The binder, a nanobody, covers a ridge formed by two helical stretches of the target: a greasy strip along one, an acidic edge along the other, and a basic residue at the far end. The target is an ABM domain-containing protein from Alphaproteobacteria.

Target sequence: MYARIAEFQSTSKVNCDMIIAFFQNVMIPRNIKNGQLSCEVYRVSETTGFVISSFKNKADATKVMKIMADELNEVKGNTKIKLIEGERIFRIDQ

Starting binder sequence: DVQLVESGGGLVQPGGSLRLSCAASESISKVYFLAWYRQGPGEQRELVAVIIRDGIAKYADSVKGRFTISRDNAKNMVYLLMSNLRPEDTAVYYCNRLDRGPWGQGTQVTVSS

Here is the predicted structure of the unmutated complex.
């Protein structure tokens, strides 16, 4: 299992609202169809949040990144995005 | 790059309506984000409304319920319908993609009695 966390910070509330709507309605549904296993979006403030994405492996994460690259470049005009990703080395459930 | 040219500004009384137009030089059918910004005298340019390719739109709180952004991909046009205009809506209005290209000249909207 492989995960990607995207932190986002927009310049305004309206831009943050749009970025979240774009994630929910365009990017995430398409990414799930193309090998992403799950996605969770978290709102932190009026202008900030983060996304947790999971994949079977790094190759699937890389494929999905290539599919959404142009969209992310358009988003970065008004939204700062920081990405971290890695292999799952431990999991425990209740 | 897609060139975007604003028009439709003018002088209008408080409570009036105005429709701004934005003509694109190329097809906008694959453009994800199209937006209207405004800049008042001595102010920073602010995002007013944004629309994505599938038609979902978001608005600044100051204009919610009064302004409507739309796009016509067949005509390569973006619109801003402004209703119940107030003096604080006085600004130069710009159409742009979120992170793309140089700004156009904009179109002046003046709300005054």
């Amino acid at each position: 299992m492989y995960a990607r966390i995207a932190e986002f910070q927009s310049t305004s509330k309206v831009n943050c609202d749009m970025i979240i709507a774009f994630f929910q309605n365009v990017m995430i549904p398409r990414n799930i169809k193309n090998g992403q296993l799950s996605c969770e979006v978290y709102r932190v403030s009026e202008t900030t949040g983060f996304v947790i994405s999971s994949f079977k492996n790094k190759a699937d994460a890389t494929k999905v990144m290539k599919i959404m690259a142009d969209e992310l470049n358009e988003v970065k005009g008004n939204t700062k995005i920081k990405l971290i990703e890695g292999e799952r080395i431990f999991r425990i459930d209740q | 790059d897609v060139q975007l040219v604003e028009s439709g500004g003018g002088l209008v009384q408080p409570g009036g309506s105005l429709r701004l137009s934005c003509a694109a030089s190329e097809s906008i059918s694959k453009v994800y984000f199209l937006a209207w910004y405004r800049q008042g005298p001595g102010e920073q340019r602010e995002l007013v409304a944004v629309i994505i390719r599938d038609g979902i739109a978001k608005y600044a709180d100051s204009v919610k319920g009064r302004f409507t952004i739309s796009r016509d991909n067949a005509k390569n046009m973006v619109y801003l319908l402004m209703s119940n205009l107030r003096p604080e809506d006085t600004a130069v209005y710009y159409c742009n993609r979120l992170d793309r290209g140089p700004w156009g000249q904009g179109t002046q909207v003046t709300v005054s009695s």

Numbering runs sequentially along each chain, so antibody numbering schemes do not apply. Every structure and every outcome here comes from computation; nothing has been tested at the bench.

On the target, the greasy strip includes V14, M18, A21, F22 and V26, the acidic edge includes D70, E71 and E74, and the basic residue is K13. In the starting binder, F33 (CDR1) and V50 and I52 (CDR2) lie on the strip around M18 and F22. Y32 (CDR1) reaches F22, E71 and E74, while R97 (CDR3) pairs with E74. K58 (CDR2) sits by D17 and M18, I56 (CDR2) by N25, and L98 (CDR3) by N78. In the framework, L47 covers V14 and N15, and D61 forms a salt bridge with K13. The starting design is the first reference.

## Trial 1: D54L

What happens when the acidic D54 in the binder's CDR2 becomes leucine?

Prediction: D54L is expected to enhance affinity, and the mutant becomes the reference. D54 only grazes the target's N25 and V26, whereas L54 rests firmly against both. A likely reason is that a nonpolar side chain suits V26 better than a charged one.

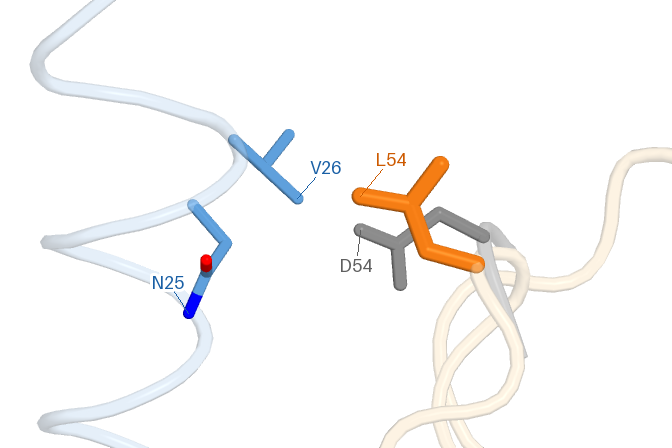
Close-up of D54L, with the old side chain in gray, the new one in orange and the target's N25 and V26 in blue. Dashes in these pictures mark polar contacts in a single prediction; a bond that most other predictions lack is treated as absent in the text.

## Trial 2: Y32F+F33V+R100F

What if two CDR1 residues and one CDR3 residue change together, as Y32F+F33V+R100F?

Prediction: this triple mutant ranks far worse, and the reference stays. In the reference, Y32 touches the target's F22, E71 and E74; F33 covers M18, I19, F22 and E74; and R100 pairs with E74 and hydrogen-bonds to the backbone of N73. The mutant has no reliable modelled placement, so its new contacts cannot be read. Losing the positive charge beside E74 may contribute, but the three substitutions cannot be separated.

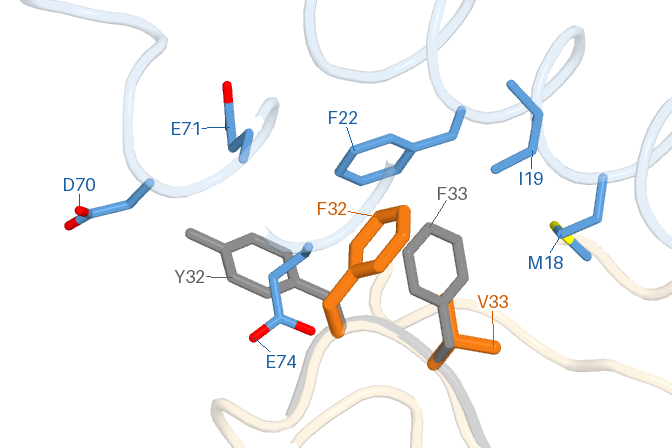
Close-up of Y32F and F33V laid onto the earlier design's pose, with the target's M18, I19, F22, D70, E71 and E74.

## Trial 3: I52F+L54V

Can CDR2 take a larger ring at one position and a shorter chain at another, as I52F+L54V?

Prediction: the pair is predicted to weaken binding by a large margin, and the reference stays. I52 sits on the target's M18 and F22; F52 touches A21, F22 and V26 instead. V54 keeps V26 but loses N25. The whole pose shifts, and K58 leaves D17 and M18 for N25. The bulk of phenylalanine may drive this shift, though L54V could share the blame.

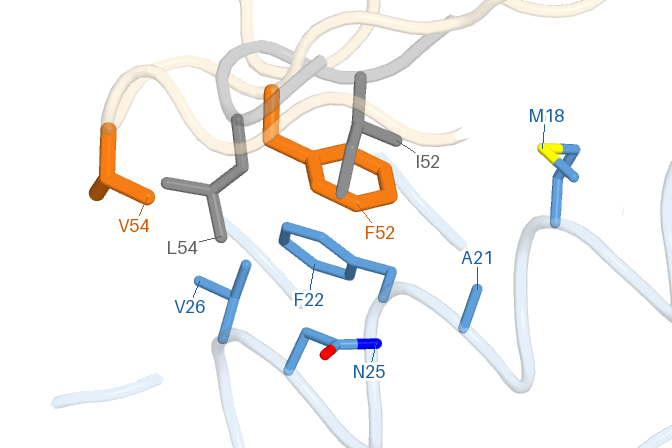
Close-up of I52F and L54V, with the target's M18, A21, F22, N25 and V26.

## Trial 4: I52M+L54G+D99N

How does the reference respond to I52M+L54G in CDR2 joined with D99N in CDR3?

Prediction: a large predicted gain, and this mutant becomes the reference. M52 keeps the target's M18 and F22 and adds V26. G54 gives up the contacts L54 made with N25 and V26, and N99 merely brushes N78, where D99 had no lasting contact. Methionine's long, nonpolar chain plausibly suits the greasy strip, but the gain belongs to all three substitutions together.

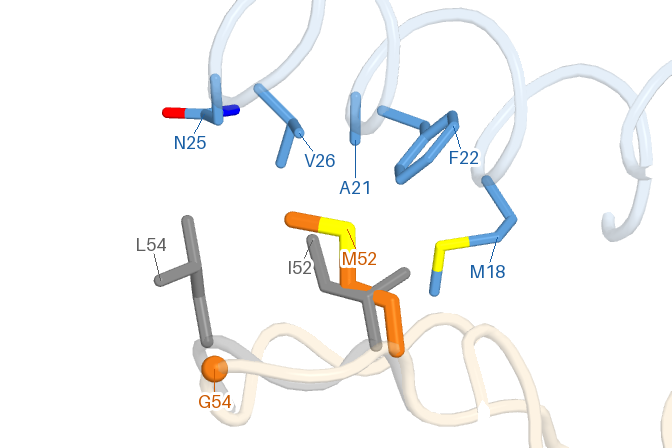
Close-up of I52M and L54G, with the target's M18, A21, F22, N25 and V26.

## Trial 5: R100Y

Can a tyrosine stand in for R100 in CDR3?

Prediction: R100Y is expected to reduce affinity, and the reference stays. The R100 side chain forms a salt bridge with the target's E74 and hydrogen-bonds to the backbone of N73 and E74. Y100 does little more than skim G77, and R97 loses its own salt bridge with E74. New contacts from F33 and N99 do not make up for this. The simplest inference is that E74 favors a positive charge here.

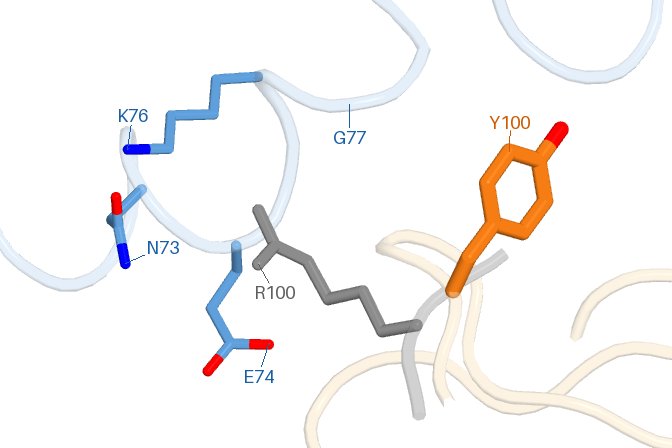
Close-up of R100Y, with the target's N73, E74, K76 and G77.

## Trial 6: F33R+L98V+R100Q

What does F33R in CDR1 do alongside L98V and R100Q in CDR3?

Prediction: the mutant ranks far worse, and the reference stays. F33 covers the target's M18 and F22, L98 lies against N78 and hydrogen-bonds to it through its own backbone, and R100 holds E74. None of the replacements has a trustworthy modelled position. A charged arginine probably suits the greasy strip poorly, but the shares of the three substitutions remain unknown.

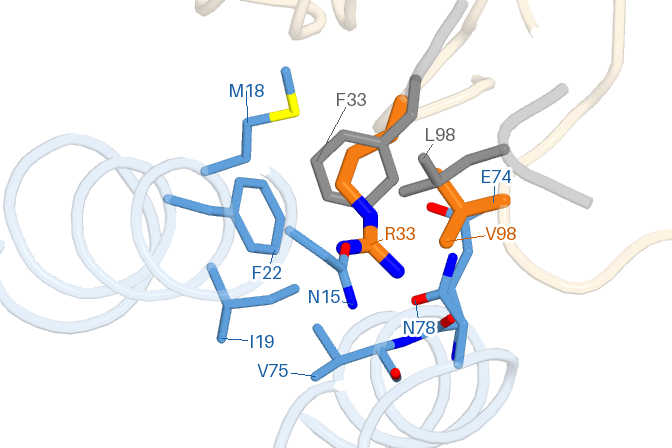
Close-up of F33R and L98V, with the target's N15, M18, I19, F22, E74, V75 and N78.

## Trial 7: K58H

Does histidine serve as well as lysine at position 58 in CDR2?

Prediction: K58H is predicted to destabilize the complex strongly, and the reference stays. K58 sits against the target's D17 and M18; H58 keeps both and adds A21. Contact counts therefore do not explain the loss. One possible reason is charge: lysine is reliably positive near D17, while histidine is often neutral. R100 also loses its salt bridge with E74.

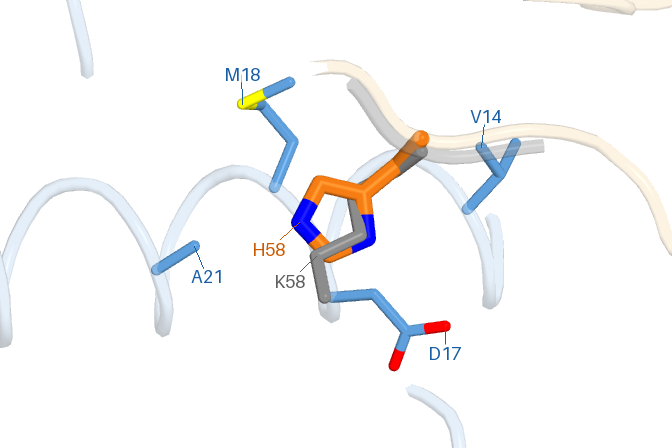
Close-up of K58H, with the target's V14, D17, M18 and A21.

## Trial 8: Y32P

What if Y32 in CDR1 gives way to proline?

Prediction: Y32P ranks worse, and the reference stays. Y32 touches the target's F22, E71 and E74, while P32 keeps only F22 and E74. R100 also loses its hydrogen bond to the backbone of N73 and its packing against E74, although Y37 gains a hydrogen bond to N78. Proline is smaller and has no hydroxyl, which may leave the acidic edge less well covered.

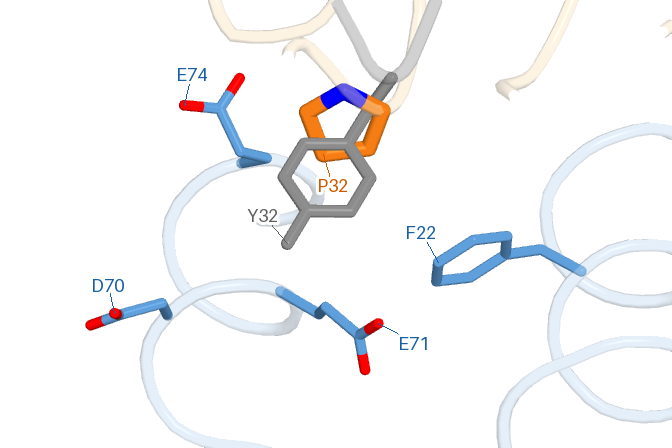
Close-up of Y32P, with the target's F22, D70, E71 and E74.

## Trial 9: K58Q+R97N+N99E

What follows when K58Q in CDR2 joins R97N and N99E in CDR3?

Prediction: a large predicted loss, and the reference stays. Q58 still rests on the target's D17 and M18, but N97 only skirts E74, where R97 forms a salt bridge. E99 has slight contact with T11, G77 and N78. Two positive charges disappear and a negative one arrives near an acidic edge, a plausible cause, though no single substitution can be blamed.

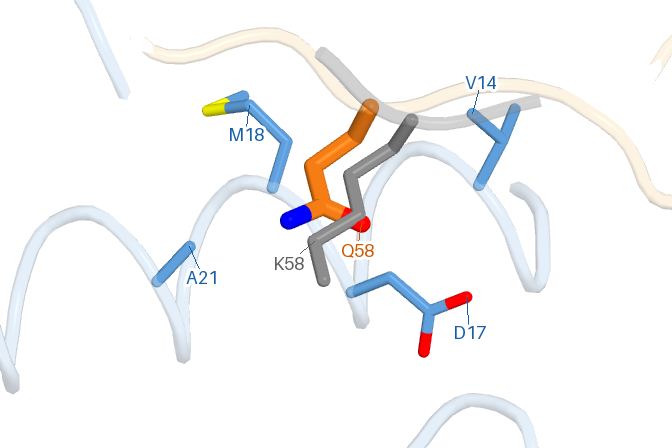
Close-up of K58Q, with the target's V14, D17, M18 and A21.

## Trial 10: F33L+L98Q

Can CDR1 use a smaller greasy residue while CDR3 takes a polar one, as F33L+L98Q?

Prediction: the pair is expected to reduce affinity, and the reference stays. L33 keeps the target's M18 but loses F22. Q98 retains the backbone hydrogen bond to N78 without the side-chain packing of L98. Leucine lacks the aromatic ring of phenylalanine, which may cost contact with F22, but the effect of L98Q is not separated.

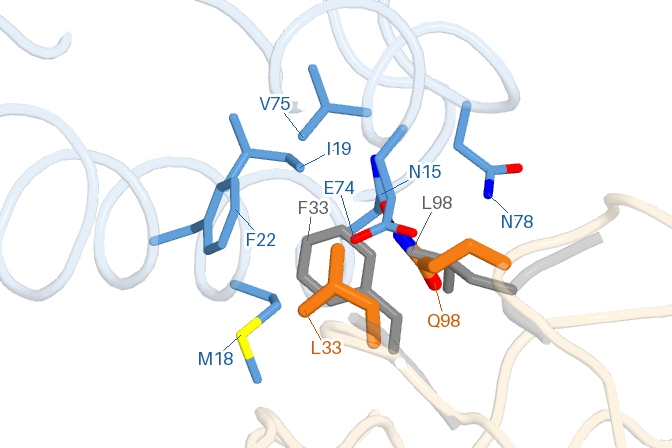
Close-up of F33L and L98Q, with the target's N15, M18, I19, F22, E74, V75 and N78.

## Trial 11: F33W

Does a larger aromatic residue improve position 33 in CDR1?

Prediction: F33W is predicted to weaken binding by a large margin, and the reference stays. W33 keeps the target's M18 and F22 and adds E74 and V75, so its own contacts look richer. Meanwhile R100 loses its hydrogen bond to the backbone of N73 and its packing on E74. Tryptophan's extra size may disturb that neighboring arrangement.

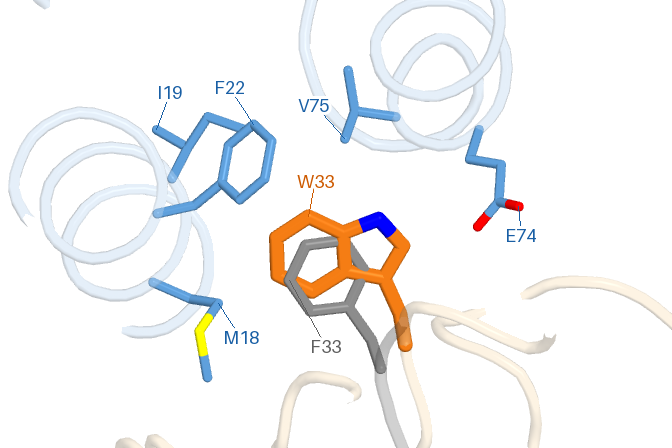
Close-up of F33W, with the target's M18, I19, F22, E74 and V75.

## Trial 12: F33Y+I56L+R100Y

How does the reference take F33Y in CDR1, I56L in CDR2 and R100Y in CDR3 at once?

Prediction: this mutant ranks far worse, and the reference stays. F33 covers the target's M18 and F22, I56 lies against N25, and R100 pairs with E74. The model gives no dependable position for the replacements. Loss of R100's charge is a reasonable partial explanation, since R100Y alone also ranks worse; the effects of F33Y and I56L stay unresolved.

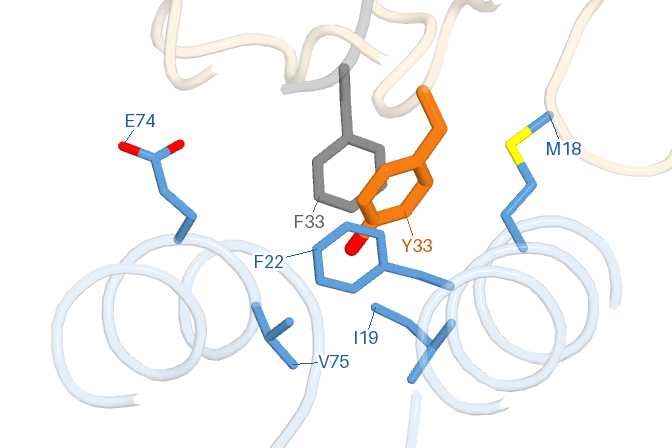
Close-up of F33Y, with the target's M18, I19, F22, E74 and V75.

## Trial 13: I51L+Y59I

What do two substitutions at the margin of the contact, I51L+Y59I in CDR2, do?

Prediction: the pair is predicted to strengthen binding, and the mutant becomes the reference. Position 51 still just reaches the target's M18, and position 59 still just reaches V14. Elsewhere, M52 gains A21, A60 gains V14, and the N99 side chain hydrogen-bonds to the backbone of G77, while L98 loses its backbone hydrogen bond to N78. The direct contacts do not explain the gain, and the two substitutions cannot be separated.

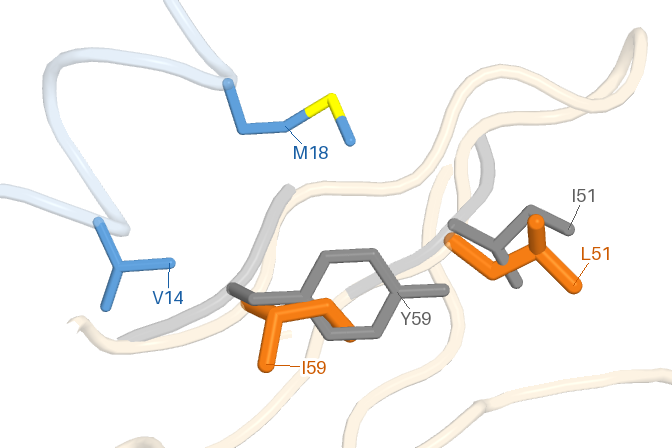
Close-up of I51L and Y59I, with the target's V14 and M18.

## Trial 14: Y32F+L98N+N99Q

Can new polar groups in CDR3 accompany the loss of a hydroxyl in CDR1, as Y32F+L98N+N99Q?

Prediction: a large predicted loss, and the reference stays. F32 keeps the target's F22 and E74, gains V26 and loses E71. N98 hydrogen-bonds to N78 and to the backbone of E74, while Q99 rests on N78 but loses N99's hydrogen bond to G77. The added hydrogen bonds do not rescue the mutant, and the contacts give no clear reason.

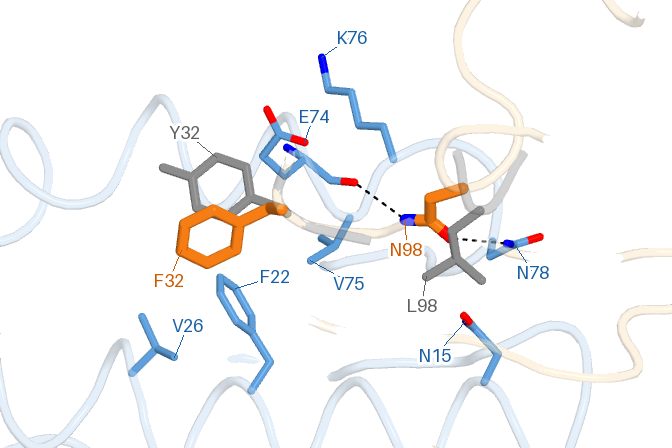
Close-up of Y32F and L98N, with the target's N15, F22, V26, E74, V75, K76 and N78.

## Trial 15: Y32F

What does removing only the hydroxyl of Y32 in CDR1 do?

Prediction: Y32F ranks worse, and the reference stays. F32 touches the same target residues as Y32: F22, E71 and E74. M52 trades A21 for V26, and L98 regains its backbone hydrogen bond to N78. The contact list barely accounts for the loss; the missing polar hydroxyl near two acidic residues is a possible reason.

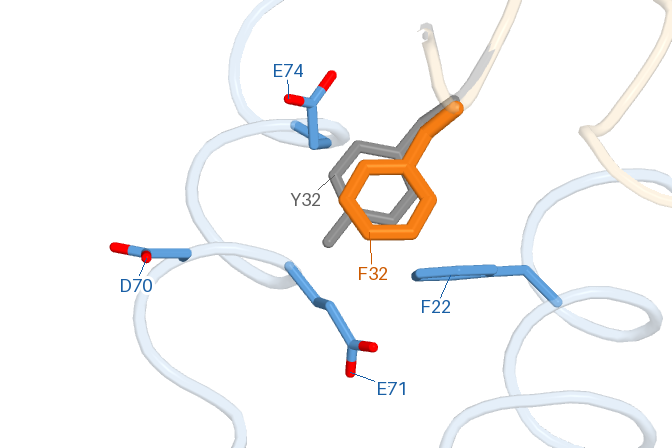
Close-up of Y32F, with the target's F22, D70, E71 and E74.

## Trial 16: Y32H+I56A

What if Y32H in CDR1 is paired with I56A in CDR2?

Prediction: the pair is predicted to destabilize the complex strongly, and the reference stays. Y32 touches the target's F22, E71 and E74, and I56 covers N25. Neither H32 nor A56 has a reliable modelled placement. Alanine offers less surface than isoleucine, which may matter, but the contributions cannot be divided.

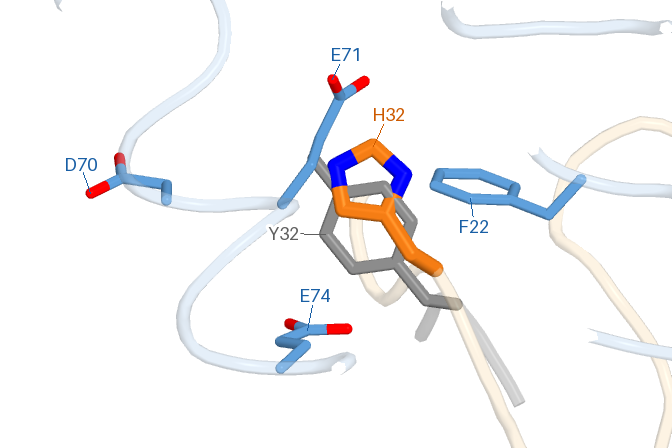
Close-up of Y32H, with the target's F22, D70, E71 and E74.

## The overall best

Which mutant finishes ahead? It is the one from trial 13, which differs from the starting design by I51L+I52M+D54G+Y59I+D99N and has a large predicted gain over it.

Final binder sequence: DVQLVESGGGLVQPGGSLRLSCAASESISKVYFLAWYRQGPGEQRELVAVLMRGGIAKIADSVKGRFTISRDNAKNMVYLLMSNLRPEDTAVYYCNRLNRGPWGQGTQVTVSS

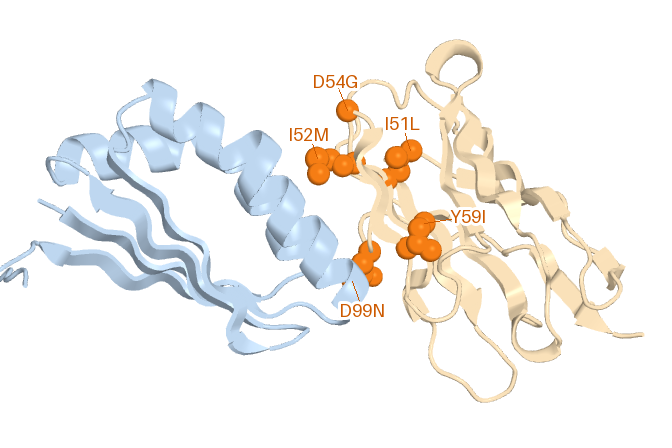
The whole final complex, with the target in pale blue, the binder in pale orange and the side chains that differ from the start shown as orange spheres.

## What this target wants from a binder

The predictions favor a nonpolar center over the target's M18 and F22. F33 is the best residue tried there: W33 alone brings a large loss, and V, R, L and Y all appear in losing combinations. At position 52, methionine arrives with a large gain and phenylalanine with a large loss, each in company, so a long, flexible chain is a tentative preference.

The acidic edge favors positive charge and a tyrosine. R100 is supported by the loss from R100Y alone, and R97 more tentatively, since R97N is tested only in a combination. Y32 outranks both proline and phenylalanine as single substitutions. Near D17, K58 is preferred: histidine alone costs a great deal, and glutamine appears only in a losing mutant.

At position 54, leucine ranks better than aspartate, and glycine arrives with a further gain in company, so the case is stronger against the acid than for any one replacement. N99 belongs to the best design, with glutamate and glutamine found only in losing combinations. L98 and I56 are best left alone for now, though neither is tested singly. The benefit of L51 and I59 is known only for the pair.

Above all, the predictions advise against removing positive charge near E74 or D17, enlarging F33, or judging a substitution by its number of contacts alone.